Substitutions in a minibinder against a DUF4258 domain-containing protein

The target is a DUF4258 domain-containing protein from Actinomycetota, and the sequence here may be one domain of it. The site spans a helix, several strands and neighboring loops. It is rich in arginine, with aromatic and small nonpolar side chains in between.

Target sequence: MWETADPDGREVILEQAGWLHIIRRHPYIGVAPEDVVAVIARPDERIPGRDADEEWYYRRGLGPSVWIRVVVHYEHGRGLIVTAFPRRSLP

Starting minibinder, 75 residues: MRARERFERLSPSEQRYFLSEFRSFERLARENRTPEAAALFARYQARVREFLENGEGTIEDVFDAAEDFMDAVAY

A model of the two together, with the target as the first chain:
Amino acid sequence: MWETADPDGREVILEQAGWLHIIRRHPYIGVAPEDVVAVIARPDERIPGRDADEEWYYRRGLGPSVWIRVVVHYEHGRGLIVTAFPRRSLP
Amino acid sequence: MRARERFERLSPSEQRYFLSEFRSFERLARENRTPEAAALFARYQARVREFLENGEGTIEDVFDAAEDFMDAVAY
């Protein structure tokens, strides 16, 4: 399990199962789990996700594409990393 | 054939990313059988065919369709 704090000081975790999910779906991601949590701690962009409890964190230049998106779901002020994958552009 | 020429004109990084996507997406589509994912995968395949086989559209059209499919199945 890996953990960090987001820019607002909320705890965010990546579970072992979450990491296995990421690499299974996105074997080309080209980063370590430590890199994924580091995006949360120091993002280049943070954007609202699919709903009020979800946020998208971006870092430029990490992984095989222009951006990496890390998706976090928050519950009770704590975040769980749901997935991460490469993107060519911001929304 | 024209498909080979159009692919070879892409930058090396575009070639690698395209091949990585193409291989991964087939598996993701099999594993995510919702009507939305199926429609977006079909649209992606159509854009690939248009670009490579028909000499139509742009690589950006292919990548845009790929990113729409990715949004449906990445989670």

All structures and outcomes here come from computation, not from measurement.

The binder starts out using three segments. On helix 2, Arg27, Leu28 and Glu31 face target Arg24 and Arg25, while Tyr17 lies against target Ser65, Pro86 and Arg88. On helix 4, Glu67 and Asp71 pair with target arginines, and Met70 rests on target Phe85. The C-terminal loop ends in Tyr75, which reaches onto the target's strands. Each design is made from, and compared with, the best one so far, called the working design.

1. D71T/Y75K is predicted to bind more weakly than the starting design. Binder Asp71 forms salt bridges with target Arg69 and Arg87. Binder Tyr75 packs against target Arg50, Glu54, Val71 and Thr83, and hydrogen bonds to Glu54 and Trp56. The variant has no reliable binding pose, so its contacts are unknown, but losing an acid and replacing a ring with a positive charge probably suits this basic surface poorly.

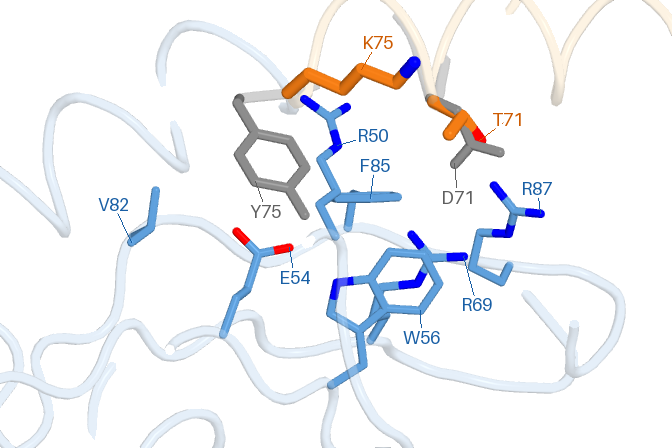
Y75K and D71T overlaid on the earlier pose near target Arg50, Glu54, Arg69 and Arg87, with old side chains gray, new ones orange and target residues blue. Each close-up shows one of several predicted models, with close polar atoms joined by dashes; the text follows the consensus of the predictions, so the two can differ.

2. R27L/L28K/E67L is predicted to be deleterious. In the working design, Arg27 hydrogen bonds to the backbone of target Arg24, Leu28 leans on target Arg25, and Glu67 forms a salt bridge with target Arg87. The variant cannot be placed with confidence. Leu27 would remove a like-charge pairing with target Arg24, but a new lysine beside target Arg25 and the missing acid may outweigh that relief.

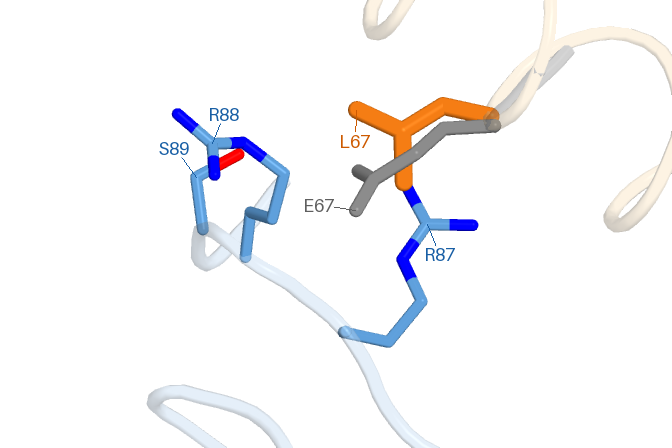
E67L overlaid on the earlier pose, beside target Arg87, Arg88 and Ser89.

3. With E31K/Y75F, predicted affinity is lower. Binder Glu31 pairs with target Arg24, which lysine would be expected to repel. Phenylalanine keeps the ring of binder Tyr75 but lacks the hydroxyl for hydrogen bonding to target Glu54 and Trp56. No dependable pose emerges, and either substitution could be responsible.

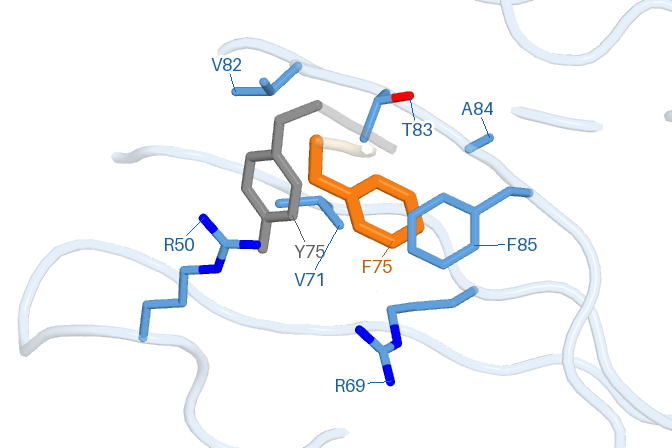
Y75F superimposed on the earlier pose, among target Arg50, Val71, Thr83 and Phe85.

4. L28F/E67Y/D71N is predicted to be harmful. It enlarges the binder side chain facing target Arg25 and neutralizes both helix 4 acids that pair with target Arg87. Asparagine is close to aspartate in shape but cannot form a salt bridge. Charge loss is a plausible cause, although the pose is uncertain and the effect of binder Phe28 cannot be separated out.

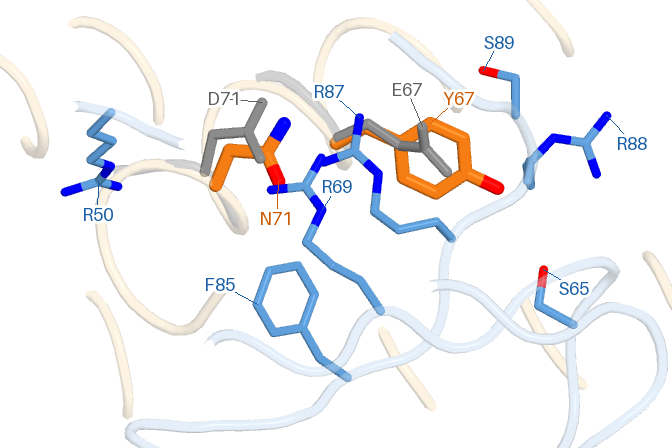
E67Y and D71N placed on the earlier pose, near target Arg69, Arg87 and Arg88.

5. R27Y/L28Y/D71Y is predicted to bind more weakly. Two tyrosines replace the helix 2 residues that meet target Arg24 and Arg25, and a third replaces the aspartate bridging target Arg69 and Arg87. A bulky neutral ring seems a poor stand-in for a compact acid between two arginines, but without a trustworthy pose this remains an inference.

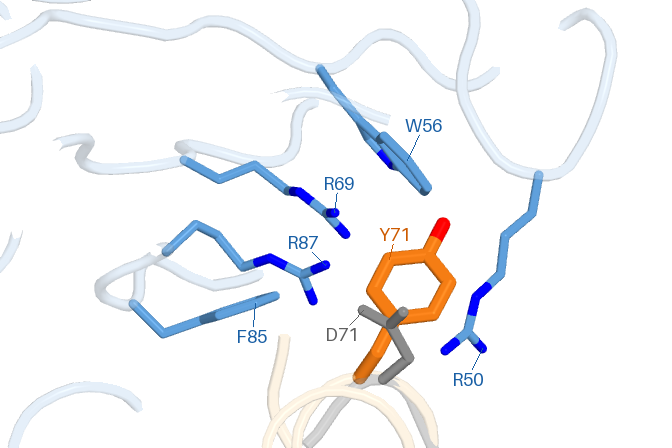
D71Y overlaid on the earlier pose, with target Arg50, Arg69 and Arg87.

6. Predicted affinity is lower for Y17F/Y75M. Binder position 17, which lies against target Ser65, Pro86 and Arg88, loses only a hydroxyl. Position 75 loses both its ring and the group that hydrogen bonds to target Glu54 and Trp56. The second change is chemically larger, but the binding mode is unresolved and neither is tested alone.

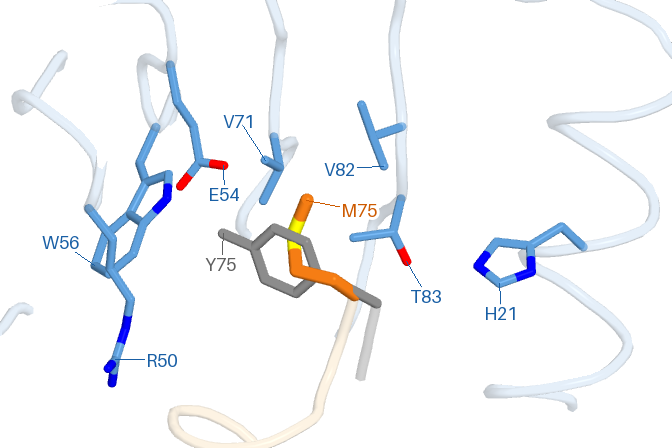
Y75M with target His21, Arg50, Glu54, Trp56 and Val71.

7. F63I/E67W/D71G is predicted to be deleterious, so the starting sequence is still the working design. All three positions lie on binder helix 4, where Phe63 touches target Arg88 and the two acids engage target Arg87. The model finds no convincing arrangement for the variant. Both charges are gone, and glycine may also destabilize the helix.

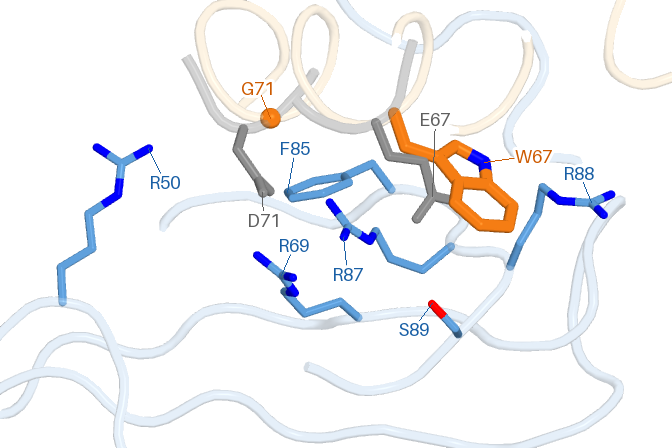
E67W and D71G set onto the earlier pose, near target Arg69, Arg87 and Arg88.

8. L28W is predicted to bind more tightly and becomes the working design. Binder Leu28 touches only target Arg25, whereas tryptophan reaches both Arg25 and His26. A broad indole offers a good surface for arginine and histidine side chains, which may explain the gain. Elsewhere, binder Glu31 adds a salt bridge to target Arg25, and binder Arg23 and Tyr75 pick up target Tyr28 and Phe85, respectively. Binder Ala74 loses its backbone hydrogen bond to target Thr83.

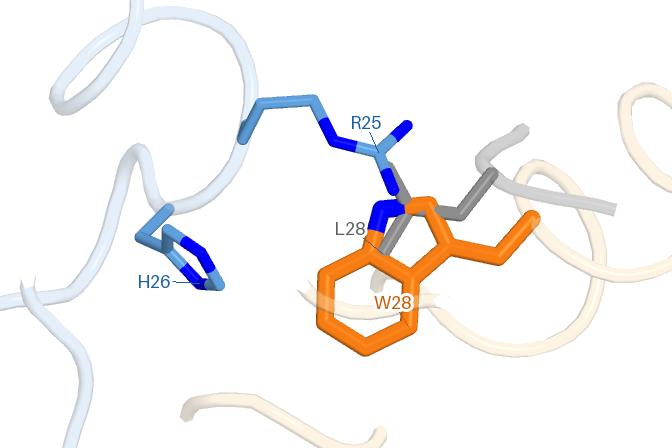
L28W beside target Arg25 and His26.

9. E67A/D71N is predicted to bind far more weakly than the Trp28 design. Between them, binder Glu67 and Asp71 form salt bridges with target Arg69 and Arg87, and Glu67 also hydrogen bonds to target Ser89 and the Arg88 backbone. With both neutralized, no reliable pose remains. Nothing else is changed here, so this supports the importance of the pair without ranking its members.

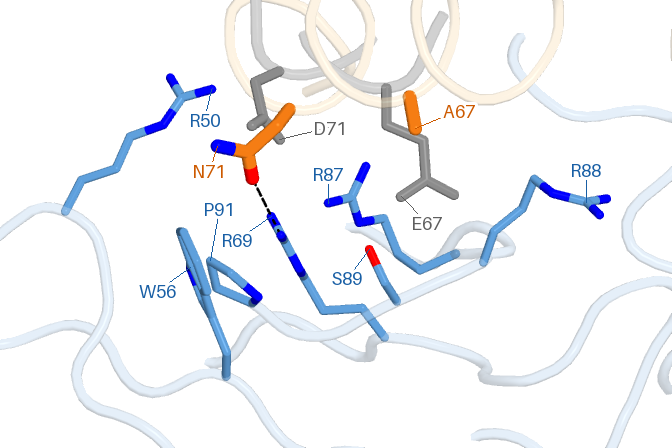
D71N and E67A with target Arg69, Arg87, Arg88 and Ser89.

10. Y17R/M70F is predicted to be strongly deleterious. Binder Arg17 contacts target Tyr28 in place of Ser65, Pro86 and Arg88, while binder Phe70 keeps target Phe85 and adds His26. Binder Asp64 gains a salt bridge to target Arg88, but binder Arg23, Trp28 and Phe63 lose their packing against target Tyr28, His26 and Arg88, respectively. The extra positive charge, or a rigid ring replacing flexible methionine, may unsettle the fit.

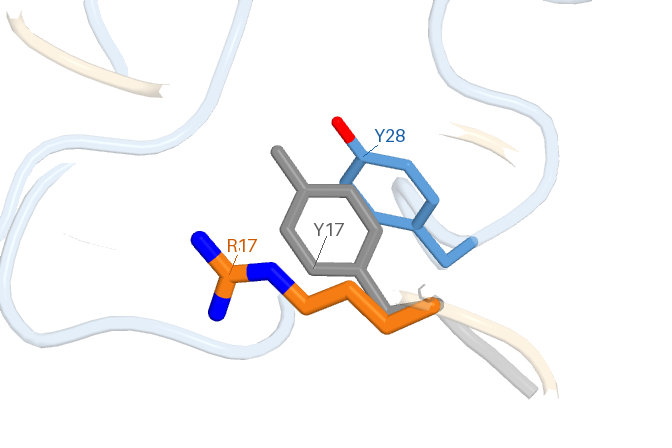
Y17R beside target Tyr28, with the old binder overlaid on the new pose.

11. With S20M/E67L/Y75E, predicted affinity is much lower. Binder Ser20, which touches target Pro64 in the working design, becomes bulkier, and position 67 loses the charge that pairs with target Arg87. Glutamate at binder position 75 removes the ring and would put an acid near target Glu54, so negative charge may not suit every part of this site. The pose is too uncertain to tell these effects apart.

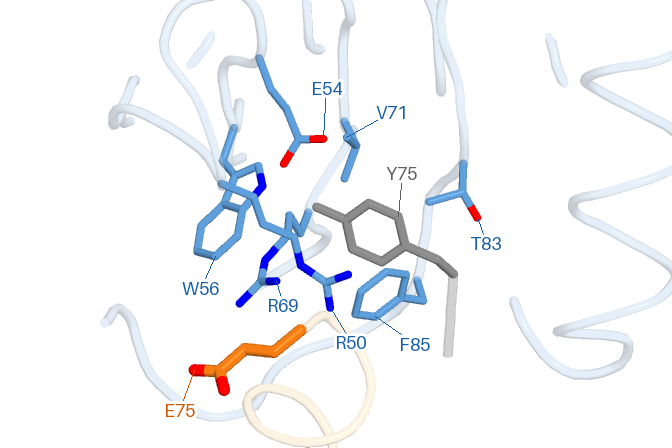
Y75E overlaid on the earlier pose, among target Arg50, Glu54, Trp56 and Phe85.

12. E67D is predicted to be harmful. The shorter binder acid keeps the salt bridge to target Arg87 and the hydrogen bond to the Arg88 backbone, but no longer bonds to target Ser89. Binder Tyr17 also loses contact with target Arg88, and binder Arg23 with target Tyr28. Since the charge is unchanged, reach appears to matter in this version of the interface, and Glu67 stays.

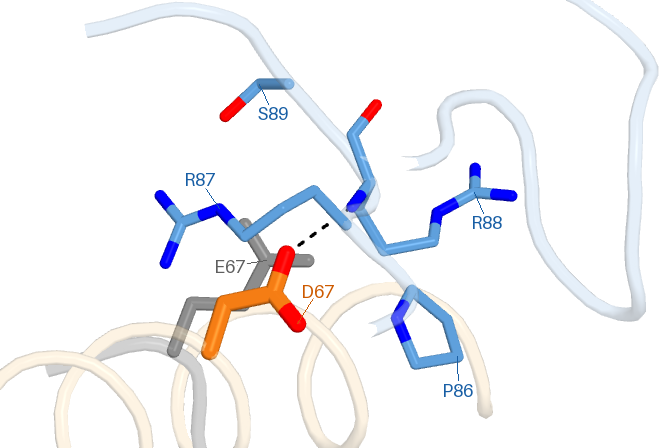
E67D with target Pro86, Arg87, Arg88 and Ser89.

13. Y17F/F63E/A74P is predicted to bind far more tightly, and all three substitutions enter the working design. Binder Phe17 sits against target Tyr28 and Pro64, a suitably nonpolar setting, in place of Ser65, Pro86 and Arg88. Binder Glu63 still touches target Arg88, now with a complementary charge. Binder Pro74 only grazes target Arg25 and Arg50, giving up alanine's contacts with target His26 and Phe85, though it may stiffen the tail. Binder Glu21 gains packing with target Tyr28, Ser24 a hydrogen bond to the target Arg25 backbone, and Asp64 a salt bridge to target Arg88. Losses include the bridge from binder Asp71 to target Arg69. No single substitution can take the credit.

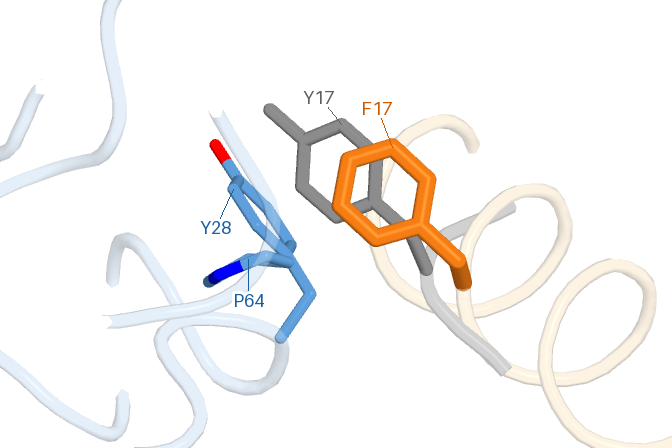
Y17F beside target Tyr28 and Pro64, with the old binder overlaid on the new pose.

14. E21M/E67D is predicted to be beneficial, and both are carried forward. Binder Met21 lies against target Tyr28 as glutamate does, but offers the ring a less polar partner. Binder Asp67 keeps the bridge to target Arg87 and adds a hydrogen bond to the Ser89 backbone. Binder Asp71 regains target Arg69 and Phe17 adds target Pro86, while helix 2 loses some contacts with target Arg25 and His26. E67D alone lowers predicted affinity in design 12, so either methionine outweighs that cost or aspartate fits the altered interface better.

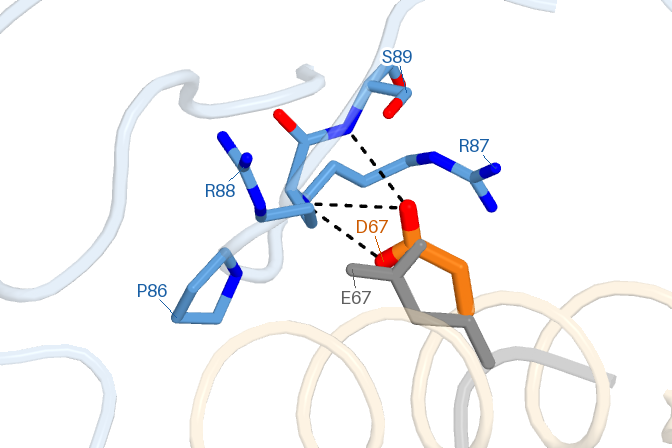
E67D alongside the target stretch from Pro86 to Ser89.

15. F25L/W28R is predicted to be very harmful. Binder Phe25 makes only glancing contact with target Tyr28, whereas binder Trp28 lies against target Arg25. Arginine there would bring two positive charges together, and leucine at 25 might alter the binder's own packing. No credible pose is available to check either idea.

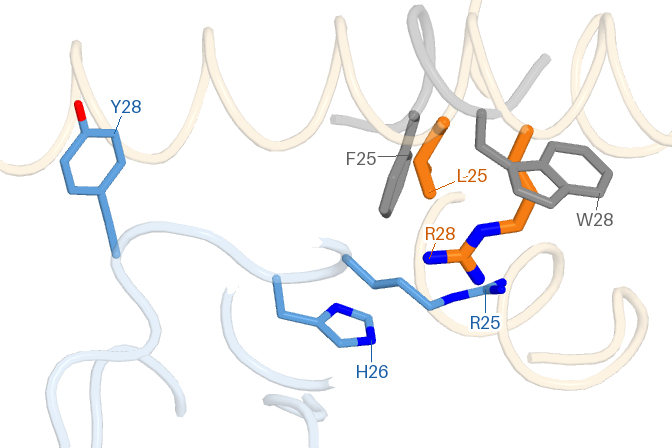
W28R and F25L near target Arg25, His26 and Tyr28.

16. Predicted affinity is far lower for A29G/M70L. Binder position 29 has no steady contact with the target before or after. Binder Leu70 keeps methionine's contact with target Phe85, loses His26 and gains a backbone hydrogen bond to target Arg50. Helix 2 adds some contacts while its Arg27 loses the bond to target Arg24. These changes do not explain so large a drop. Glycine may weaken the helix, or branched leucine may fit less well.

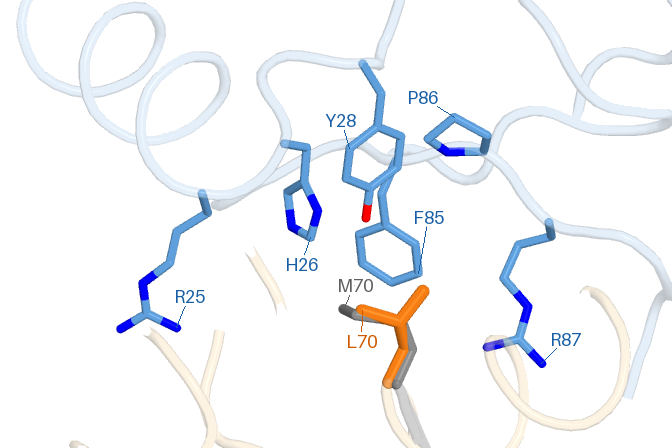
M70L with target His26, Phe85 and Pro86.

17. W28R alone is predicted to bind much more weakly. The indole that covers target Arg25 is gone, and the binder no longer docks with any certainty. Lost packing and charge repulsion are the likely reasons. This substitution is enough to account for a large drop like that of design 15, although the effect of F25L remains unknown.

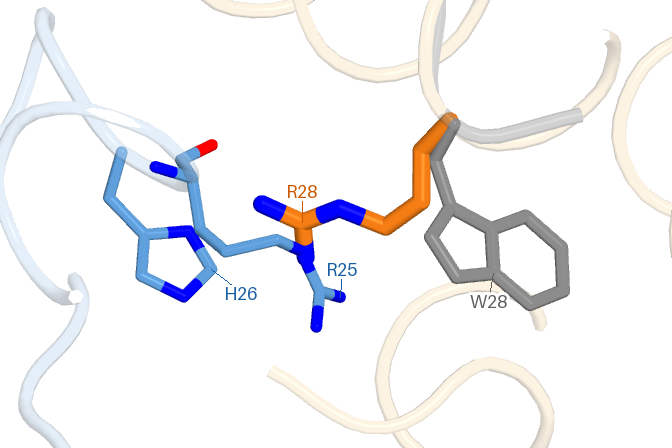
W28R overlaid on the earlier pose, beside target Arg25 and His26.

The best overall is design 14, which carries Y17F/E21M/L28W/F63E/E67D/A74P. Its interface is modelled with confidence, and it is predicted to bind far more tightly than the start.

Final sequence: MRARERFERLSPSEQRFFLSMFRSFERWARENRTPEAAALFARYQARVREFLENGEGTIEDVEDAADDFMDAVPY

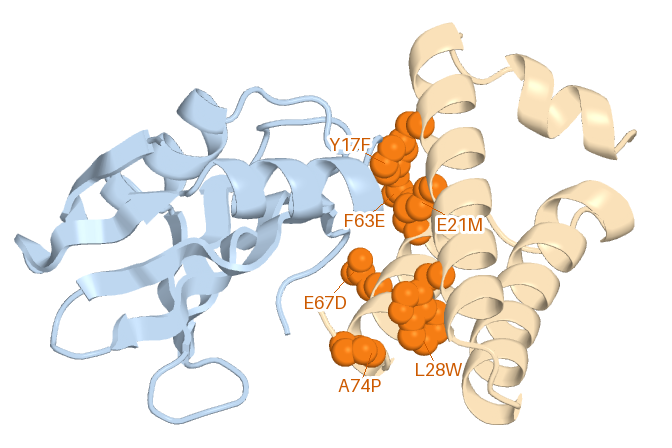
The whole final complex, with the target pale blue, the binder pale orange and side chains that differ from the start as orange spheres.

Against this target, the predictions favor acids on binder helix 4: Glu63 facing target Arg88, Asp67 or Glu67 facing target Arg87, and Asp71 between target Arg69 and Arg87. The preferred length at 67 may depend on its surroundings. On helix 2 they favor aromatic and nonpolar packing, with Phe17 and Met21 around target Tyr28 and Trp28 on target Arg25, flanked by Glu31 pairing with target Arg24. Of the substitutions kept, only L28W shows a predicted gain on its own.

The predictions also favor keeping binder Met70 against target His26 and Phe85, and ending with Pro74 and Tyr75, whose ring packs on the strands and whose hydroxyl can bond to target Glu54 and Trp56. The evidence for these three comes only from combined substitutions. The clearest things to avoid are arginine at binder position 28 and neutralizing positions 67 and 71 together. Every design that introduces lysine or arginine at the interface, or glycine into a helix, also has lower predicted affinity.